Student: The target is a bacterial toxin of the RelE/ParE family, from a type II toxin-antitoxin system. Its site consists of a strand and the neighbouring helices, and the binder is a nanobody.

Target sequence: MSLRIVFRPQAAAEAVEVQGWYESRSAGLGDQFGGALKALVERIAAMPSAFPRVHGATQRAVLRRFPYAVYFRVAADSVVVLSIHGRQHPSHWRHRR

Starting nanobody: EVQLVESGGGLVQPGGSLRLSCAASGFFYILDVFAWFRQAPGKEREGVSGISANTGSTYYADSVKGRFTISSDNAKNTVYLQMNSLRPEDTAVYYCARSFGILGGNIFDSDFNYWGKGTLVTVSS

Modelled complex:
């Protein structure tokens, strides 16, 4: 039985915010971020044990081309994405200057 | 704000067809998942069909395979459920739901974060 991927609301909102931010900086860059995220979560679904635990049952997977990491937990028949964190959070870049 | 609005429900005779629409606010994301659920009186809400909006991958419950088709129209930010060969047991309130992720071999209502208010489908002679 293949594992499904489910994002919690906060993680979904984080993914949308980051994708939107990249797209606003350069056309197509949001799609590249989204594609990288998709590829990573597919790898997690295929072999979640390949990714290190960082706190309790929470595991961490790093995106290759983008400075973000996915935090997740494995449930009985799913992988639950808890958050997406990085060094440059898009909300910090909403300041006009 | 994410909002989902279903339409297209109504009364139809056995063997008939209906097309349900789910208008989504905002735009579709690369990991967007939409699903149709239904709940008949006195029964648990059950998954009917799902679609990954970006890839077009679909899921159908065994009870509706070959009769129902899920689709999306990104230009209209709308997901559809074409229901053919309707039977009395298809009578239910149909709900559109939205989540992020990847479809598995089944859909569960606890996986979905956003829900419409539902549209009633009645299949009766």
């Amino acid at each position: 039985m293949s594992l499904r991927i489910v994002f919690r609301p906060q993680a979904a909102a984080e993914a949308v915010e980051v994708q939107g931010w990249y797209e606003s900086r350069s056309a197509g860059l949001g799609d590249q971020f989204g594609g990288a995220l998709k590829a990573l979560v597919e790898r997690i679904a295929a072999m979640p044990s390949a990714f290190p635990r960082v706190h309790g049952a929470t595991q961490r997977a790093v995106l290759r081309r983008f400075p973000y990491a996915v935090y997740f937990r494995v449930a009985a028949d799913s992988v639950v994405v808890l958050s997406i964190h990085g060094r440059q959070h898009p909300s910090h870049w909403r300041h006009r200057r | 704000e994410v909002q989902l609005v279903e339409s297209g429900g109504g009364l139809v005779q056995p063997g008939g067809s209906l097309r349900l629409s789910c208008a989504a606010s905002g735009f579709f994301y690369i990991l967007d998942v939409f699903a149709w659920f239904r709940q008949a009186p006195g029964k648990e809400r059950e998954g009917v069909s799902g679609i990954s909006a970006n890839t077009g991958s679909t899921y159908y419950a065994d009870s509706v395979k070959g009769r129902f088709t899920i689709s999306s129209d990104n230009a209209k930010n709308t997901v559809y459920l074409q229901m053919n060969s309707l039977r009395p047991e298809d009578t239910a309130v149909y709900y559109c739901a939205r989540s992020f992720g990847i479809l598995g071999g089944n859909i569960f209502d606890s996986d979905f974060n956003y829900w419409g208010k539902g549209t009633l489908v009645t299949v009766s002679s």

How do they meet?

Tutor: Every structure and binding effect here is a computed prediction, and none is a measurement. The binder's CDR3 loop runs along the target strand from Arg4 to Phe7, while its CDR1 loop rests against the helices. Numbering is sequential along each chain, with no antibody scheme.

Student: Take G101R/I102P in CDR3. Gly101 grazes the target's Ile5 and Phe7. The binder's Ile102 makes a backbone hydrogen bond with target Ile5 and packs against it, Val41 and Glu42. Is this design predicted to be a stronger or weaker binder than the start?

Tutor: Much weaker, with no reliable placement on the target. Proline lacks a backbone NH and may spoil the strand pairing, while arginine may crowd the space glycine leaves. Their effects can't be separated here.

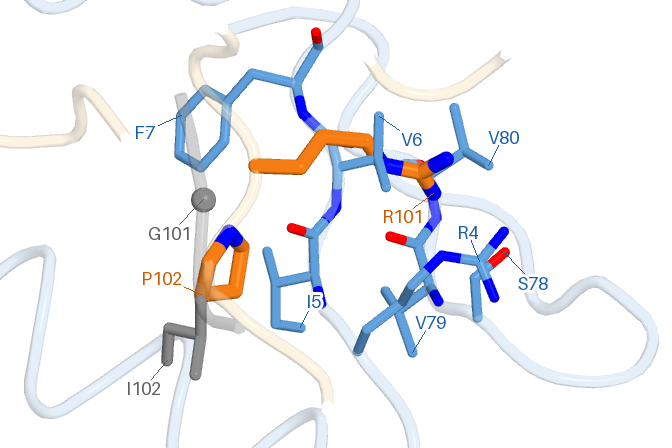
G101R/I102P laid onto the earlier pose, with old side chains gray, new ones orange, and target residues including Ile5 and Phe7 blue. The close-ups each come from a single predicted structure, whose polar contacts are dashed; the discussion ignores those that don't recur across predictions.

Student: The binder's Asn113, in CDR3, hydrogen-bonds to the backbone of target Phe7. Would N113D be expected to bind less well than the current lead, our starting design?

Tutor: Yes, far less well, and no trustworthy pose emerges. Aspartate has a similar shape but lacks asparagine's hydrogen bond donor, which the target backbone probably needs.

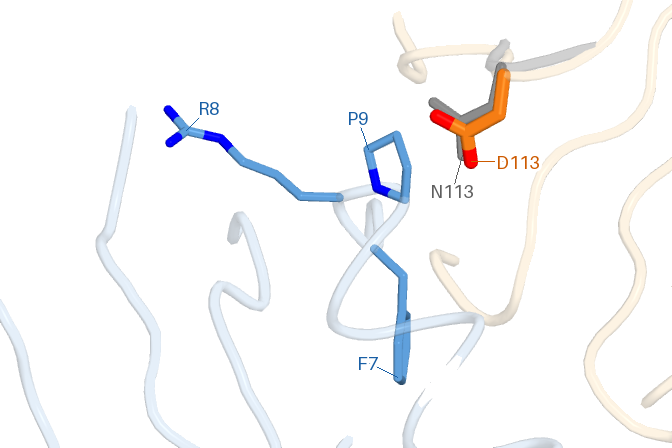
N113D laid onto the earlier pose, beside target Phe7, Arg8 and Pro9.

Student: Asp111 in CDR3 forms a salt bridge with target Arg4 and lies against it and Val6. Is D111E predicted to be worse at binding than the current lead?

Tutor: Yes, much worse, with its contacts unresolved. The charge is unchanged, so the longer side chain may put the carboxylate in an awkward place.

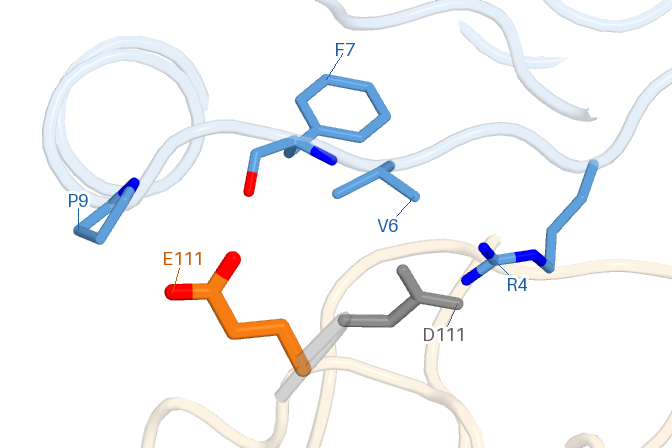
D111E with target Arg4, Val6, Phe7 and Pro9.

Student: D111Y replaces that same salt-bridging aspartate with an aromatic residue. Is it a stronger binder in the predictions?

Tutor: No, it's a far weaker one, with no dependable pose. Tyrosine removes the charge and adds bulk. Together with the glutamate result, this suggests that the position needs both a negative charge and a short reach.

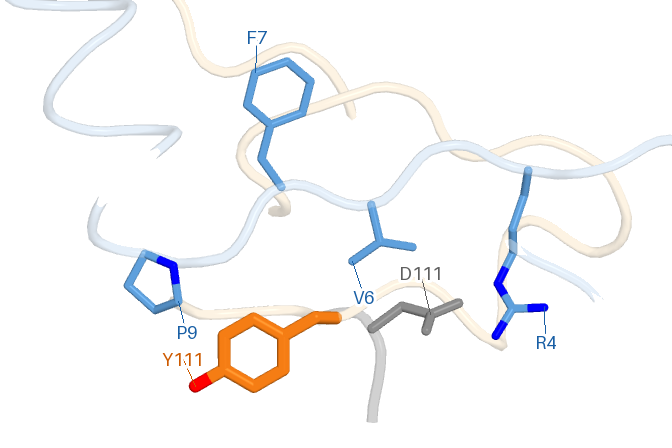
D111Y overlaid on the earlier pose, near target Arg4 and Val6.

Student: I102M changes the CDR3 isoleucine that pairs with target Ile5 and touches Val41 and Glu42. Is modelled binding stronger or weaker than the current lead's?

Tutor: Weaker, and its placement is uncertain. Methionine can still make the backbone bond, so the side chain is the likely cause. Isoleucine branches close to the backbone, which tends to favor an extended strand.

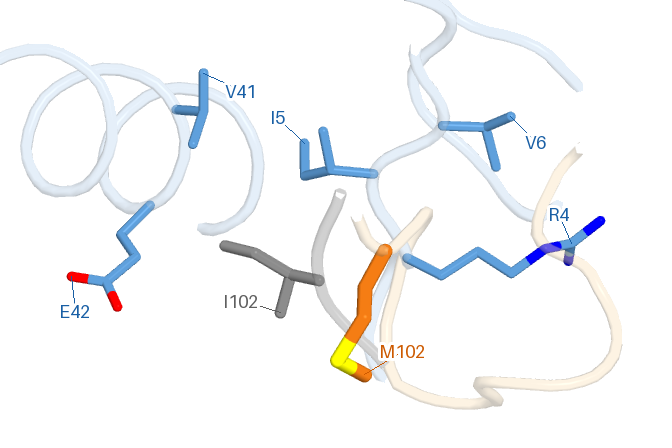
I102M laid onto the earlier pose, with target Ile5, Val41 and Glu42.

Student: Next door, the binder's Leu103 only brushes target Arg4. Would L103V be expected to bind less well than the current lead?

Tutor: Yes, less well, with no clear bound arrangement. So slight a contact doesn't explain the loss, though valine might alter the loop's shape.

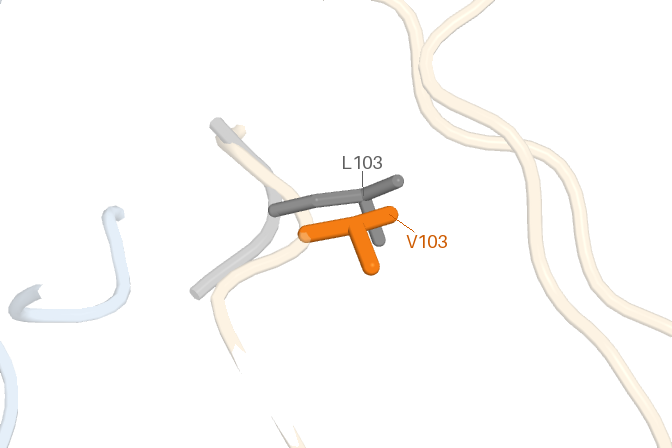
L103V, with no target residue close enough to be drawn.

Student: In CDR1, Tyr29 rests on target Val16. Is Y29S predicted to be worse at binding than the current lead?

Tutor: Yes, far worse, and it can't be placed reliably. Serine is small and polar, so it probably can't cover the hydrophobic spot on the helix as the ring does.

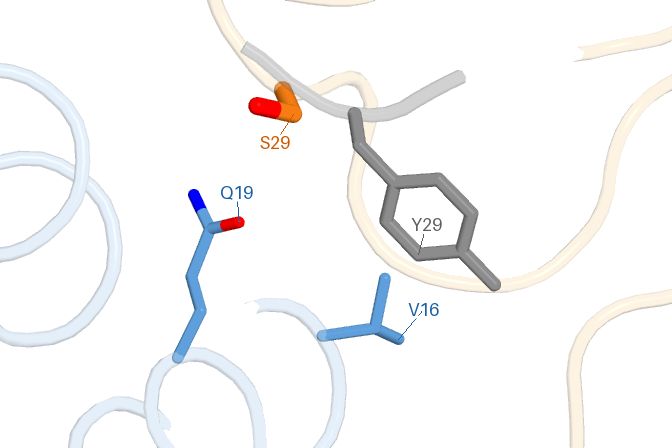
Y29S with target Val16 and Gln19.

Student: Its CDR1 neighbour Ile30 sits against target Gly34. Is I30T a stronger binder as modelled?

Tutor: No, it binds about as well, and the change isn't kept. Thr30 touches target Gly34 and also Lys38. Threonine is branched like isoleucine, which may be enough for this shallow contact.

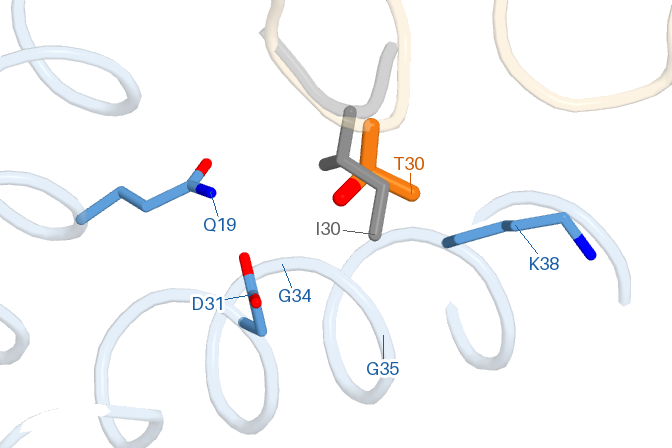
I30T with target residues including Gly34, Gly35 and Lys38.

Student: L103Y puts a ring in place of the CDR3 leucine that skims target Arg4. Is predicted binding stronger or weaker than the current lead's?

Tutor: Much weaker, without a credible pose. The contacts again offer little explanation. Since both a smaller and a larger residue lose ground, leucine's shape may help to organize the loop.

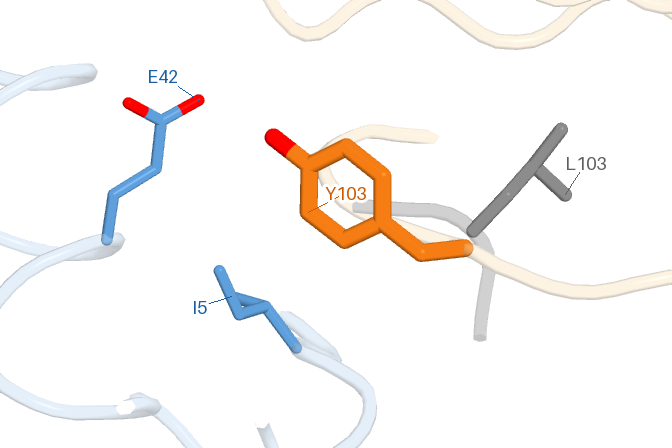
L103Y with target Ile5 and Glu42.

Student: Leu31 in CDR1 nestles among the target's Phe7, Leu37, Lys38 and Val41. Would L31W be expected to bind less well than the current lead?

Tutor: Yes, far less well, and its new contacts can't be assigned. Leucine appears to fit a snug hollow between strand and helix, where tryptophan is probably too large.

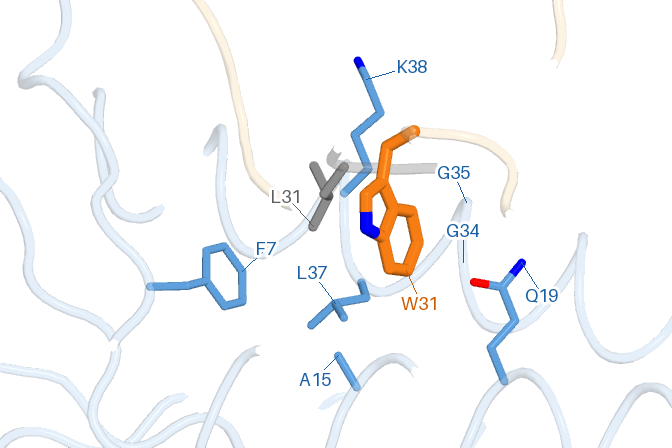
L31W with target residues including Phe7, Leu37 and Lys38.

Student: Phe100 in CDR3 makes a backbone hydrogen bond with target Phe7 and packs against it, Ala12 and Val16. Is F100M predicted to be worse at binding than the current lead?

Tutor: No, it is far better, and becomes the current lead. Met100 keeps the backbone bond and the packing with target Phe7 and Ala12, and touches Ala15 in place of Val16. The binder's Tyr29 also gains contact with target Gln19. A flexible hydrophobic chain may settle against the small alanines more easily than a rigid ring.

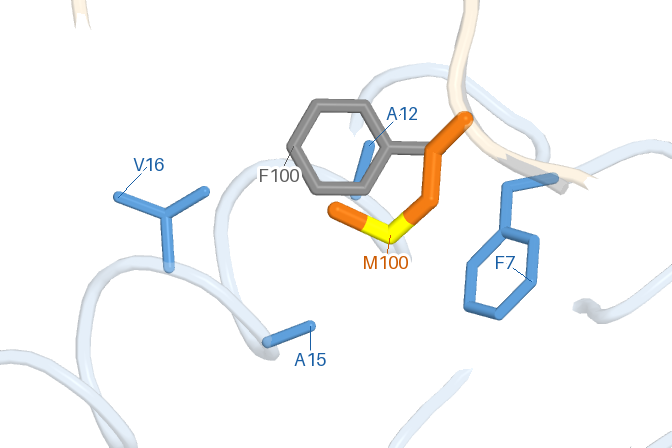
F100M with target Phe7, Ala12, Ala15 and Val16.

Student: In this lead, the binder's Ile30 touches target Gly34 and Lys38, and its Asn113 bonds to the backbone of target Phe7 and rests on Pro9. Does adding I30P/N113D give a stronger predicted binder?

Tutor: No, a much weaker one, lacking a settled pose. N113D alone is damaging in the starting design, so the lost donor is a plausible cause, but this pair doesn't reveal proline's share.

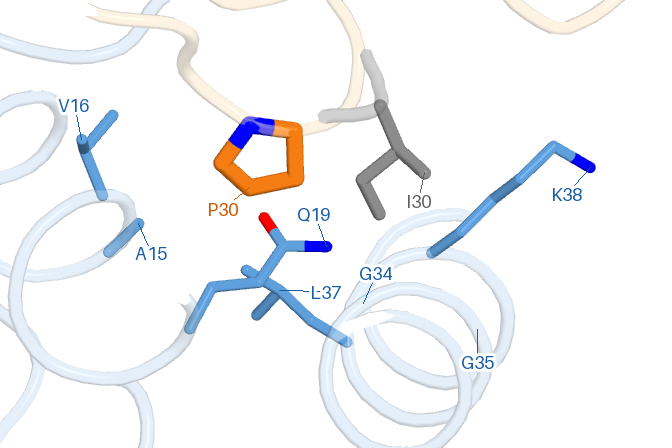
I30P from the I30P/N113D design, laid onto the earlier pose near target Gly34 and Lys38.

Student: Then consider I30P alone, replacing the isoleucine that lies on target Gly34 and Lys38. Is computed binding stronger or weaker than the current lead's?

Tutor: Much weaker, again with no reliable placement. Proline restricts the backbone and may disturb CDR1 in this particular sequence, although there are no contacts to confirm that.

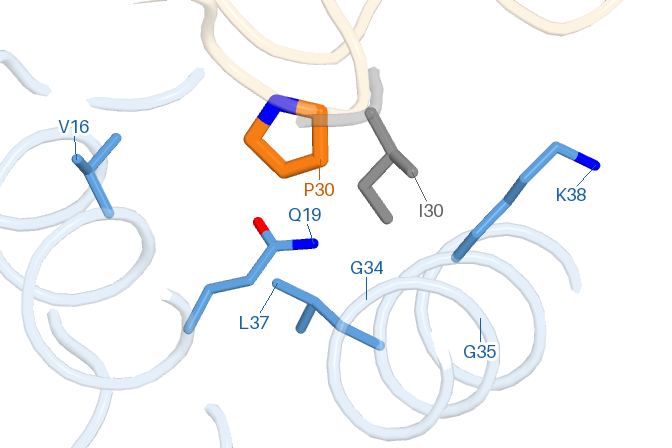
I30P overlaid on the earlier pose, with target Gly34, Leu37 and Lys38.

Student: Gly104 in CDR3 makes only glancing contact with target Arg4. Would G104P be expected to bind less well than the current lead?

Tutor: Yes, far less well, and how it would sit is unclear. Glycine allows backbone angles that proline can't adopt, and the loop may need them to turn.

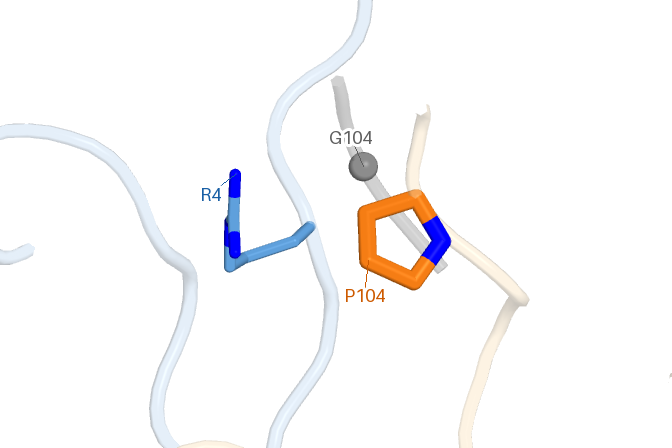
G104P beside target Arg4.

Student: N54S/S99M changes two loops. Asn54 in CDR2 has no consistent target contact, and Ser99 in CDR3 just grazes target Phe7. Is this design predicted to be worse at binding than the current lead?

Tutor: No, it is better, and both changes join F100M in the current lead. Ser54 lightly touches target Lys38, and Met99 brushes target Ile5. The binder's Tyr29 picks up packing against target Val16 while its Phe28 loses it. The faint new contacts don't explain the gain. A small resettling of the loops might, but neither change can take the credit alone.

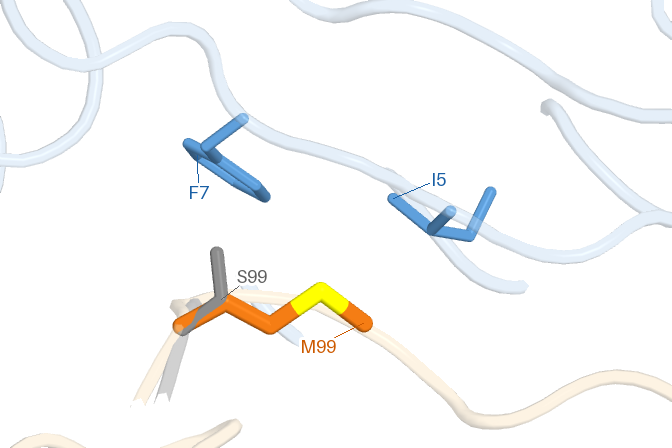
S99M from the N54S/S99M design, with target Ile5 and Phe7.

Student: On that lead, take I30P/S57T. The binder's Ile30 still lies against target Gly34 and Lys38, while Ser57 in CDR2 has no lasting contact. Is this a stronger binder in the predictions?

Tutor: No, it binds about as well, so neither change is kept. Pro30 holds the same contacts, Thr57 makes no steady ones, and the binder's Ile102 gains packing with target Val41. Proline's cost therefore seems to depend on the surrounding sequence. The tolerance could come from S57T, from N54S/S99M, or from their combination.

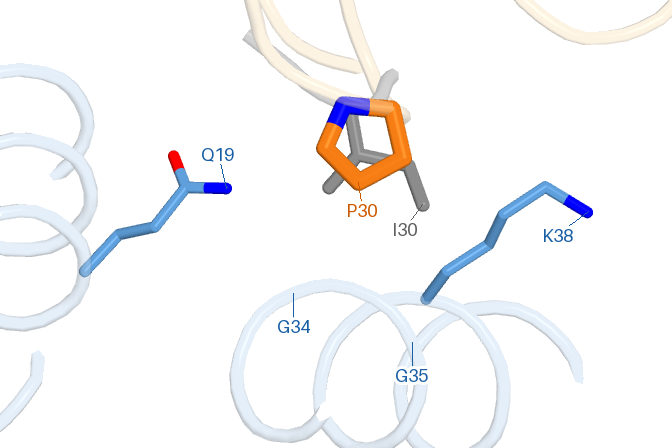
I30P from the I30P/S57T design, with target Gln19, Gly34, Gly35 and Lys38.

Student: Which design comes out best overall?

Tutor: The one carrying N54S/S99M/F100M. It is predicted to bind far better than the start, with moderate confidence in the modelled interface.

Its sequence is: EVQLVESGGGLVQPGGSLRLSCAASGFFYILDVFAWFRQAPGKEREGVSGISASTGSTYYADSVKGRFTISSDNAKNTVYLQMNSLRPEDTAVYYCARMMGILGGNIFDSDFNYWGKGTLVTVSS

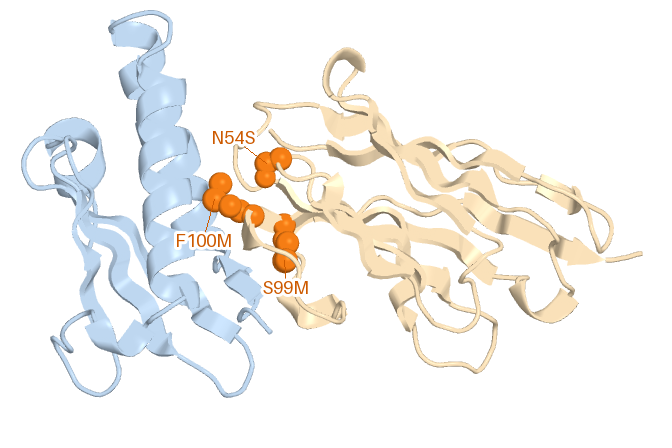
The whole final complex, with the target pale blue, the binder pale orange and the side chains that differ from the start as orange spheres.

Student: So what does this target want from a binder?

Tutor: The predictions favor a CDR3 that pairs with the target strand, with backbone bonds from binder positions 100 and 102 to target Phe7 and Ile5. They prefer flexible, hydrophobic methionine at 100, the clearest single gain, and branched isoleucine at 102. They also favor the binder's short, acidic Asp111 facing target Arg4, where the binder's Phe108 also packs, and its Asn113 amide facing the target backbone.

Against the helices, they favor tyrosine over serine at binder position 29 and a leucine-sized hydrophobic residue at 31, while 30 accepts isoleucine or threonine. The binder's Ser54 and Met99 are favored as a pair.

They argue against extra bulk at binder position 31, a longer or aromatic side chain at 111, an acid at 113, and G101R/I102P. Proline at 30 is a risk that depends on context. They also favor keeping the binder's Leu103 and Gly104, which hardly touch the target but may shape the loop that does.